# Mutational analysis of a minibinder against a Lachnospiraceae leucine-rich repeat protein

The target is a leucine-rich repeat domain-containing protein from Lachnospiraceae, and the sequence used here may represent one domain of it.

Target sequence: MSDQLNEIGDRAFFGCGSLDLLIIPDSVTKIGQDAFTGTNKQFIIQCSFGSYAEEYARKNKIKYQLV

The site lies in the target's N-terminal portion, mostly in loops. It includes a strand running from E7 to G9, the largely nonpolar residues A12, F13 and C16, and a stretch from G17 to L22 that carries the acidic D20.

Starting minibinder, 94 residues: QRPLNLKLDGPDISPDGNRLRTLVTLLRDDGSPREIVEVIIERVGKTFVVNVAVESDPSKSRRFELTGFSGTPIDKVFALNLTRIINAVAELLQ

The predicted pose of the binder on its target:
């Protein structure tokens, strides 16, 4: 994902029931409310160790993989 | 040059699943919107056509096709191609 993306807004992937994987780059430092609500049950965030996305996934109990 | 401050908003998907519209907003340092870029993805036969245009100046636009996604739901097509879409937005804003 481009290093130009800084924020994933509210409901950015809301109800995306076919979405099972998203790579979230280190440039993202803000993720809005309900951004991933309604995604696929197998949904996994791929992110870097120590990234905002890793912390977000851990706090919100979303499966993630370090890449 | 400094990175752009881009925010991805949530998409509107048509009831038939063949059209997706979303906005990518260029933010000022204080978080207010500076520019809005509209992204439209449409299923056309077995391909998807992406149109990206700056709302304040629609002559700043780009169109490209996404092949190899026949049978793929539009929400997944959008997510799988997000890097290419954001790069296209960034190019229009520079």
């Amino acid at each position: 994902m481009s290093d130009q993306l800084n924020e994933i807004g509210d409901r950015a992937f809301f109800g995306c029931g076919s979405l099972d994987l998203l790579i979230i780059p280190d440039s993202v430092t803000k993720i809005g409310q309900d951004a991933f609500t309604g995604t696929n049950k197998q949904f996994i965030i791929q992110c870097s160790f120590g990234s905002y996305a890793e912390e977000y996934a851990r706090k919100n109990k979303i499966k993630y993989q370090l890449v | 040059q400094r990175p752009l401050n881009l925010k991805l908003d949530g998409p509107d998907i048509s009831p038939d699943g063949n059209r997706l519209r979303t906005l990518v907003t260029l933010l000022r340092d204080d978080g207010s919107p500076r520019e809005i870029v509209e992204v439209i993805i449409e299923r056309v036969g077995k391909t998807f056509v992406v149109n990206v245009a700056v709302e304040s100046d629609p002559s700043k636009s780009r169109r490209f096709e996404l092949t190899g996604f026949s049978g793929t739901p539009i929400d997944k097509v959008f997510a799988l191609n997000l890097t290419r879409i954001i790069n296209a937005v960034a190019e229009l804003l520079q």

The binder's first strand pairs with the target's through backbone hydrogen bonds from L6 and L8, while its first helix lies across the rest of the site. All structures and binding effects described here are computed, not measured. Mutations always refer to the binder, and each mutant is compared with the parent sequence, the best design up to that point.

## L6F + K7D + L27I + Q94E

This mutant scores far below the parent sequence, and no reliable complex is predicted. In the parent, binder L6 rests against target Q4 and L5, and binder K7 against target E7 and G9, while positions 27 and 94 are peripheral. Phenylalanine may crowd the strand pairing, and aspartate may repel target E7, but the effects cannot be separated.

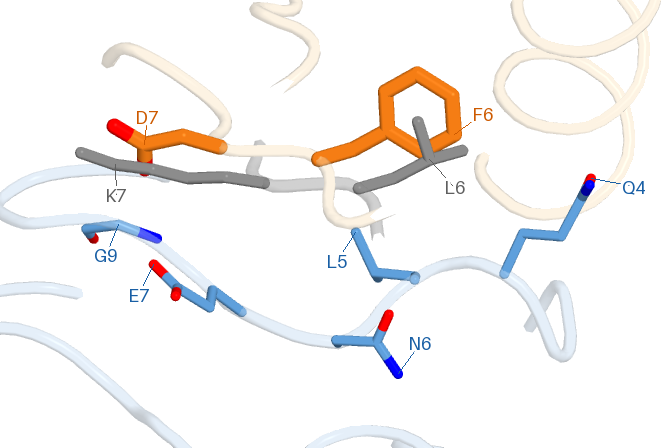
L6F and K7D near target Q4, L5, N6, E7 and G9, with old side chains in gray, new ones in orange and target residues in blue. Throughout, dashed lines are the polar contacts of just the one model drawn; only those that persist from model to model count as bonds in the text.

## Q94Y

Computed binding is essentially unchanged by Q94Y. The binder's terminal glutamine only grazes target Q4, whereas tyrosine forms a hydrogen bond with it. Such a bond at a chain end probably competes with water and adds little.

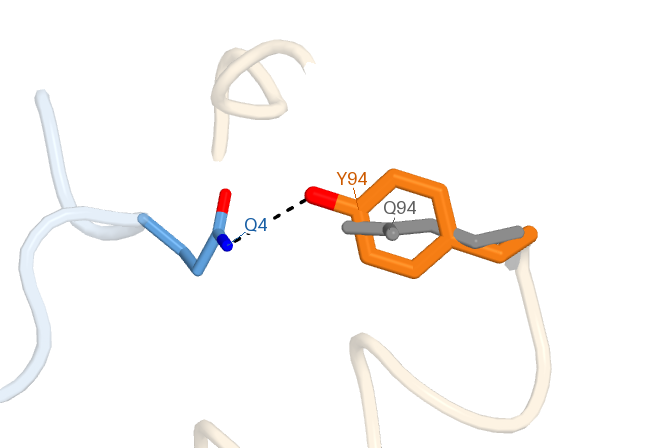
Q94Y beside target Q4.

## L6M + I86Q

With L6M + I86Q, predicted affinity is lower. Binder M6 preserves the strand pairing, but Q86 gives up isoleucine's nonpolar contact with target L5 and hydrogen bonds to target S2 instead. Binder L4 and A90 lose their interactions with target Q4. New contacts elsewhere, including a salt bridge from binder K7 to target E7, apparently do not compensate.

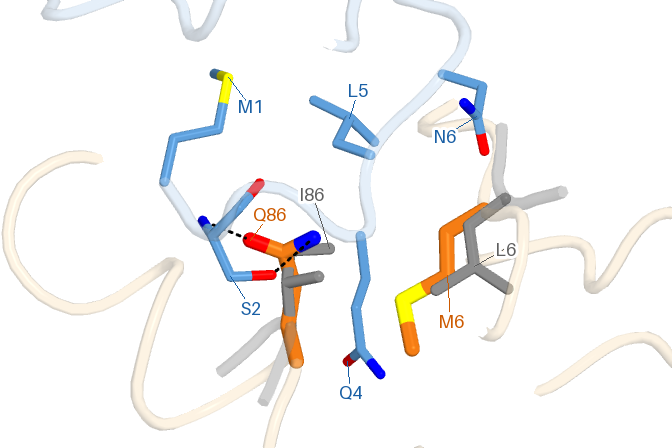
L6M and I86Q with target M1, S2, Q4, L5 and N6.

## A79Y + T83V + I86Y + Q94H

The result is a much poorer predicted binder, without a dependable placement on the target. The parent's A79, T83 and I86 line one helix face, meeting target L19, M1 and L5 respectively, while Q94 is marginal. Two tyrosines on this face may be too bulky, although no single mutation can be blamed.

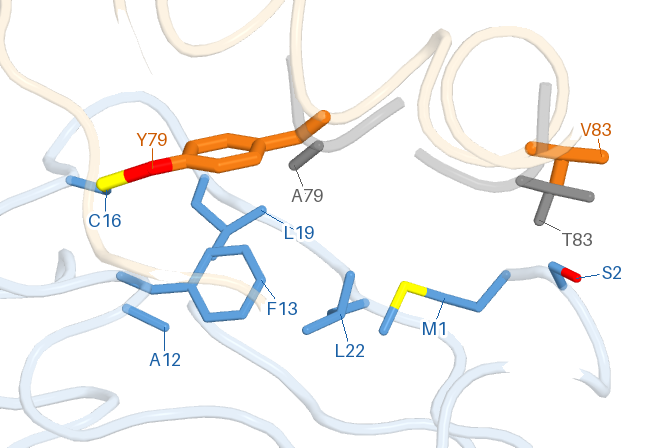
A79Y and T83V among target M1, S2, A12, F13, C16, L19 and L22.

## P11M

Computed binding goes up sharply with P11M. The binder's proline only brushes target R11 and A12, whereas methionine reaches target A12, F13 and C16. Its flexible, nonpolar side chain plausibly covers a hydrophobic patch that proline leaves open. Binder K7 also gains a salt bridge to target E7, and binder D75 loses a hydrogen bond to target S18. P11M is carried forward.

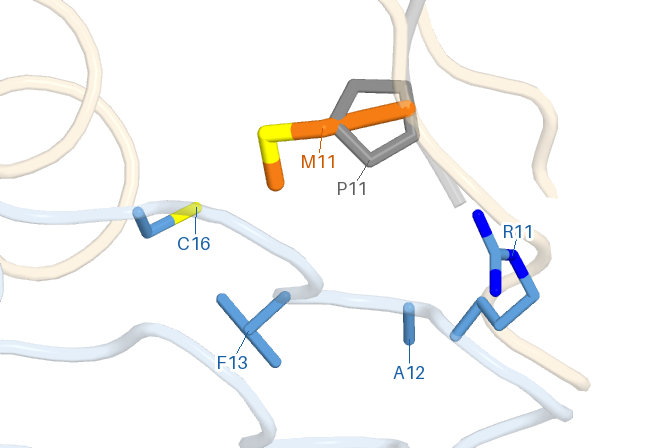
P11M with target R11, A12, F13 and C16.

## P3A + K7E

Predicted affinity is far lower for this pair. Binder position 3 makes only glancing contact with target Q4, before and after. At position 7, glutamate still lies against target E7 and G9, but the salt bridge gives way to two neighbouring negative charges. Repulsion is the likelier explanation, though K7E is not tested alone.

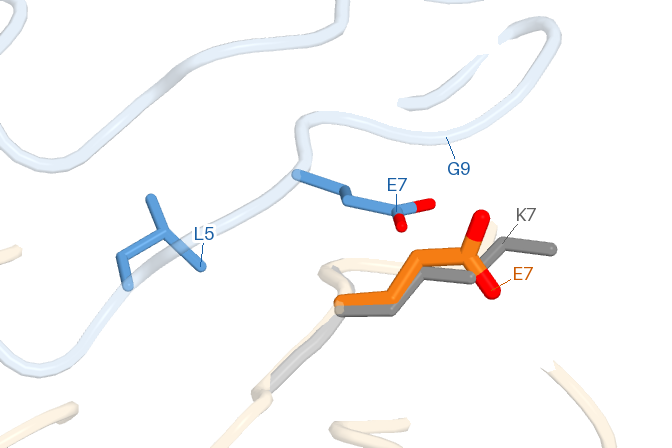
K7E near target L5, E7 and G9.

## L4F + L8G + G10N + I86M

This combination scores well below the parent sequence. Binder G8 keeps the backbone pairing but has no side chain to replace leucine's contact with target A12 and F13, and glycine may also loosen the strand. Binder F4 loses a backbone hydrogen bond to target Q4, N10 gains contact with target R11, and M86 still meets target L5. Removal of the leucine at position 8 is a plausible main cause.

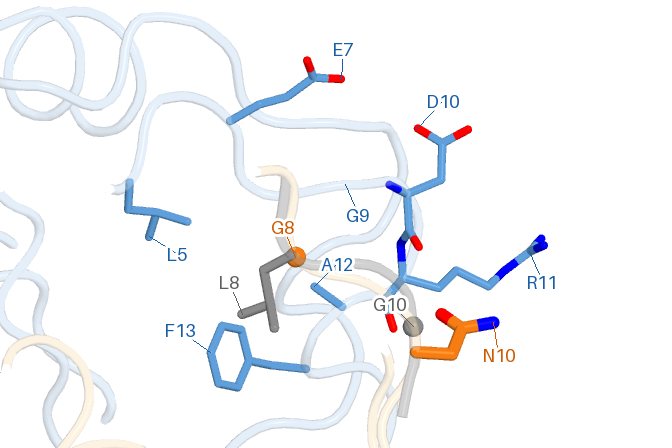
L8G and G10N with target L5, E7 and G9 through F13.

## L6F + K7W + L82F + N87S

Computed binding drops steeply, and the mutant has no convincing bound arrangement. Aromatic rings replace binder L6 and K7 on the pairing strand, removing the charge that complements target E7. A third replaces binder L82, which lightly touches target L5, F13 and L22, while serine shortens the residue that meets target M1. Crowding is possible but unproven.

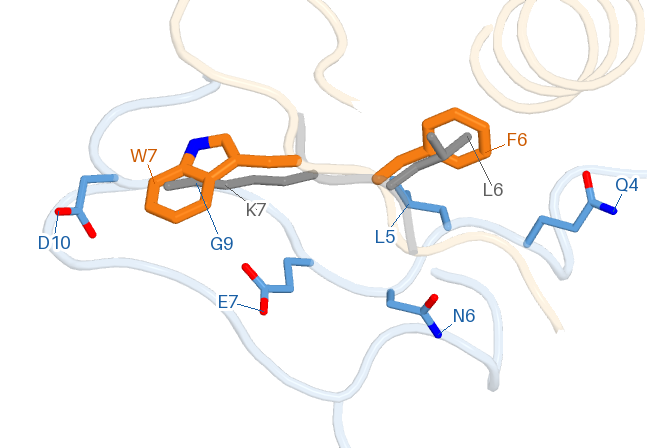
L6F and K7W near target Q4, L5, N6, E7, G9 and D10.

## P3E

The P3E mutant scores level with the parent sequence. A faint contact with target Q4 becomes an equally faint one with target S2. This tolerance at binder position 3 supports the inference that K7E causes the loss in P3A + K7E.

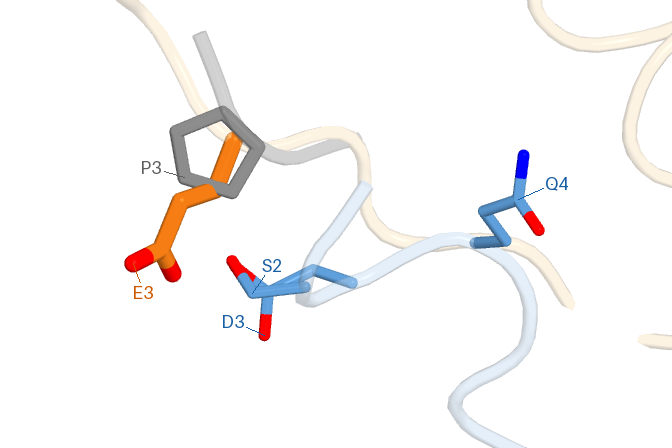
P3E near target S2, D3 and Q4.

## A79W

On its own, A79W makes a far poorer predicted binder. The parent's alanine sits just within reach of target L19, L21 and L22, and tryptophan presses against target L19, D20 and L21. Binder D75 regains a hydrogen bond to target S18, but binder I86 loses target L5. The large ring may wedge the helix out of position, so that more local contact means a worse overall fit.

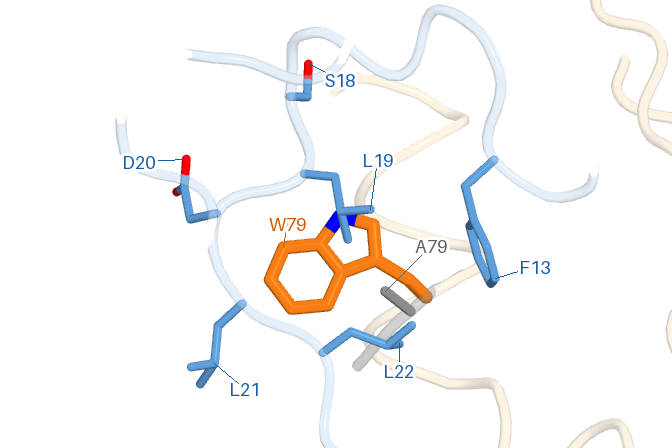
A79W with target F13 and S18 through L22.

## P3V + L4Y + T83Q + A90D

Computed binding goes down for this mutant. Binder Q83 gains a hydrogen bond to the backbone of target M1, and D90 gains one to target Q4. However, binder Y4 loses its backbone hydrogen bond to target Q4, V3 has no lasting contact, and I86 leaves target L5. As with L6M + I86Q, new polar bonds at the target's N-terminus appear not to offset the losses.

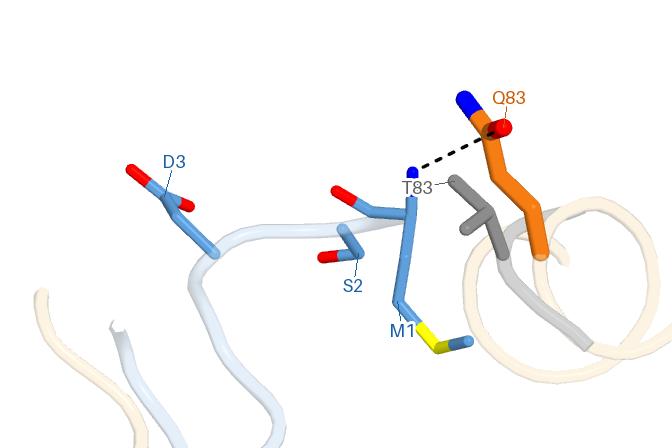
T83Q beside target M1, S2 and D3.

## D75E + K76Q

Together, D75E + K76Q give a better predicted binder. The longer glutamate keeps contact with target C16 and S18 and adds L19, although the hydrogen bond to target G17 disappears. Glutamine trades lysine's salt bridge with target D20 for hydrogen bonds to the backbone of target D20 and L21. These may locate the helix more precisely than an exposed charge pair. Binder M11 loses contact with target C16, and binder A90 with target Q4. Both mutations are retained, with their individual contributions unresolved.

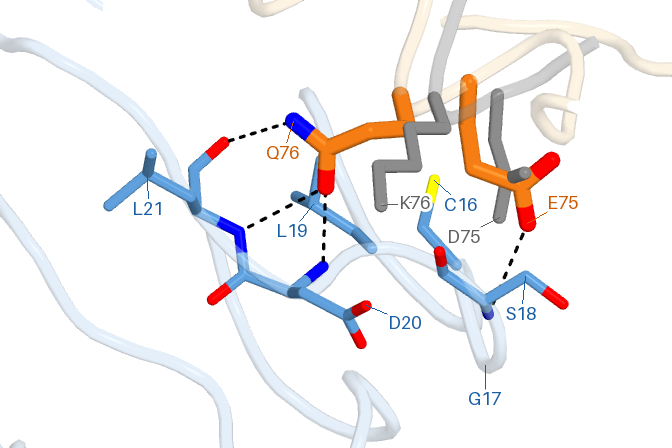
D75E and K76Q along target C16 through L21.

## R2P

Predicted affinity holds steady with R2P. Neither residue makes persistent contact with the target, and a new contact between binder L6 and target L5 brings no evident benefit. The parent sequence is kept.

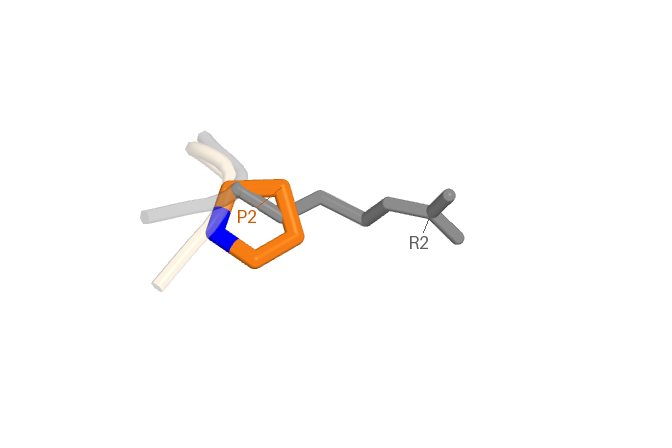
R2P, with no target residue close enough to be drawn.

## R2P + D9G + G10A + L23Q

This mutant scores above the parent sequence. Binder A10 now lies against target R11, G9 skims target A12, and M11 gains a backbone hydrogen bond with target A12. The salt bridge from binder K7 is lost, and positions 2 and 23 remain out of contact. Since R2P alone is neutral, a reshaped loop at positions 9 and 10 is the likeliest cause, though L23Q could act indirectly. All four mutations pass into the parent sequence.

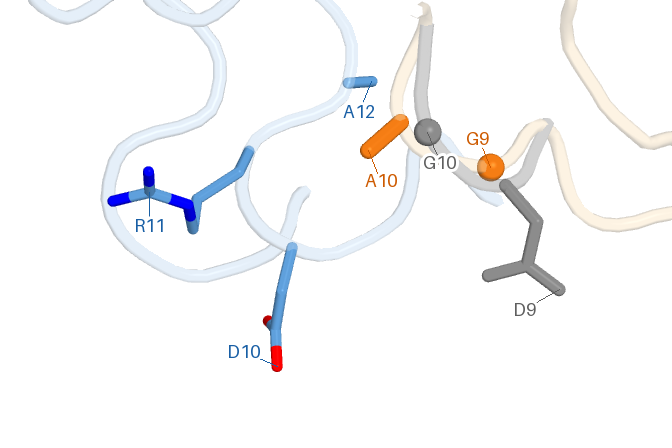
G10A and D9G with target D10, R11 and A12.

## P3S + N5T + A10M + A79F

Here predicted affinity is much lower, despite added contacts. Binder T5 meets target N6, M10 extends from target R11 to F14, and F79 lies against target L19 and L22. Binder S3 has no stable contact, and F78 loses target F13. The outcome resembles that of A79W, suggesting that a ring at position 79 again disturbs the helix, although the other mutations may contribute.

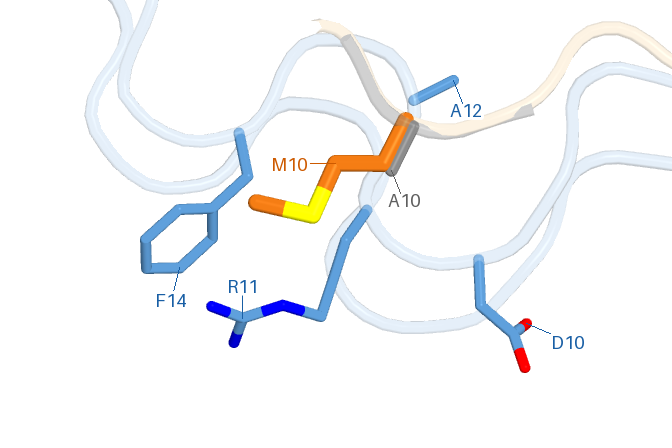
A10M near target D10, R11, A12 and F14.

## M11I + T83G

Computed binding stays about the same. Isoleucine keeps the backbone bond to target A12 and the contact with target F13, but misses C16, which methionine reaches again in the current parent. Binder position 83 remains marginal. Binder A10 loses target R11, while Q76 gains contact with target L21. Another nonpolar residue thus seems acceptable at position 11, but the parent is unchanged.

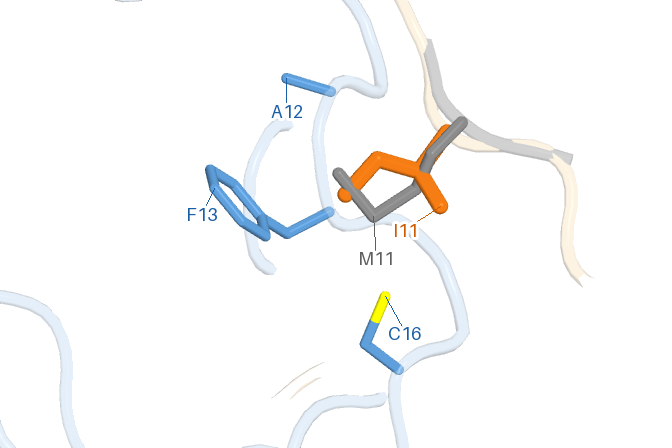
M11I with target A12, F13 and C16.

## L4H + F78V

This mutant scores neither clearly above nor below the parent sequence. Binder H4 loses the backbone hydrogen bond and close contact with target Q4, V78 no longer reaches target F13, and I86 picks up target Q4. The contacts do not explain this tolerance, which cautions against blaming earlier losses on positions 4 or 78. Neither mutation is kept.

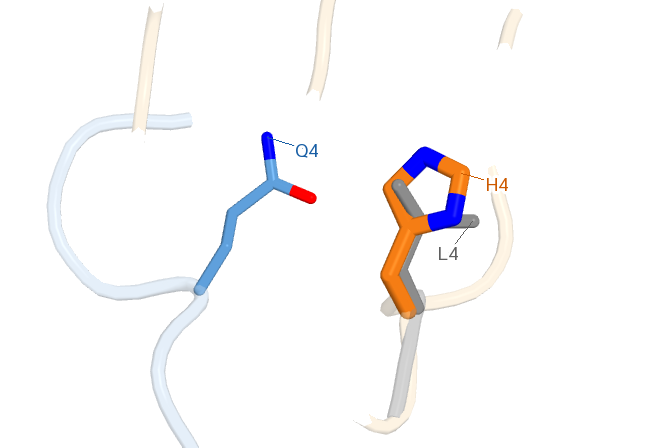
L4H beside target Q4.

## What the target wants from a binder

The best design carries R2P + D9G + G10A + P11M + L23Q + D75E + K76Q. It is a far better predicted binder than the starting design, and its interface is modelled with confidence.

Final sequence: QPPLNLKLGAMDISPDGNRLRTQVTLLRDDGSPREIVEVIIERVGKTFVVNVAVESDPSKSRRFELTGFSGTPIEQVFALNLTRIINAVAELLQ

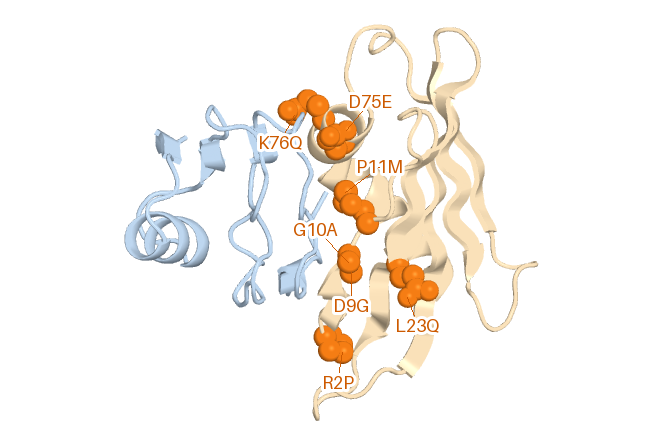
The final complex, with the target in pale blue, the binder in pale orange and side chains that differ from the start as orange spheres.

The predictions favor a binder strand that pairs with target N6, E7 and G9, with leucines at positions 6 and 8 against target L5 and F13. Lysine suits binder position 7, even though its salt bridge is dispensable. The clearest gain comes from a nonpolar side chain at binder position 11 that reaches target F13, with methionine or apparently isoleucine serving. Glycine and alanine just before it accompany a further gain.

On the binder's helix, the predictions favor E75 and Q76 together, hydrogen bonding to the target backbone at S18, D20 and L21. They also favor a small residue at position 79 and, more tentatively, a nonpolar one at position 86 against target L5.

The features to avoid are an aromatic ring at binder position 79 and, on evidence from combined mutations, an acidic residue facing target E7, bulky rings at positions 6 and 7, and glycine at position 8. Added hydrogen bonds to the target's first few residues bring no predicted gain in these mutants.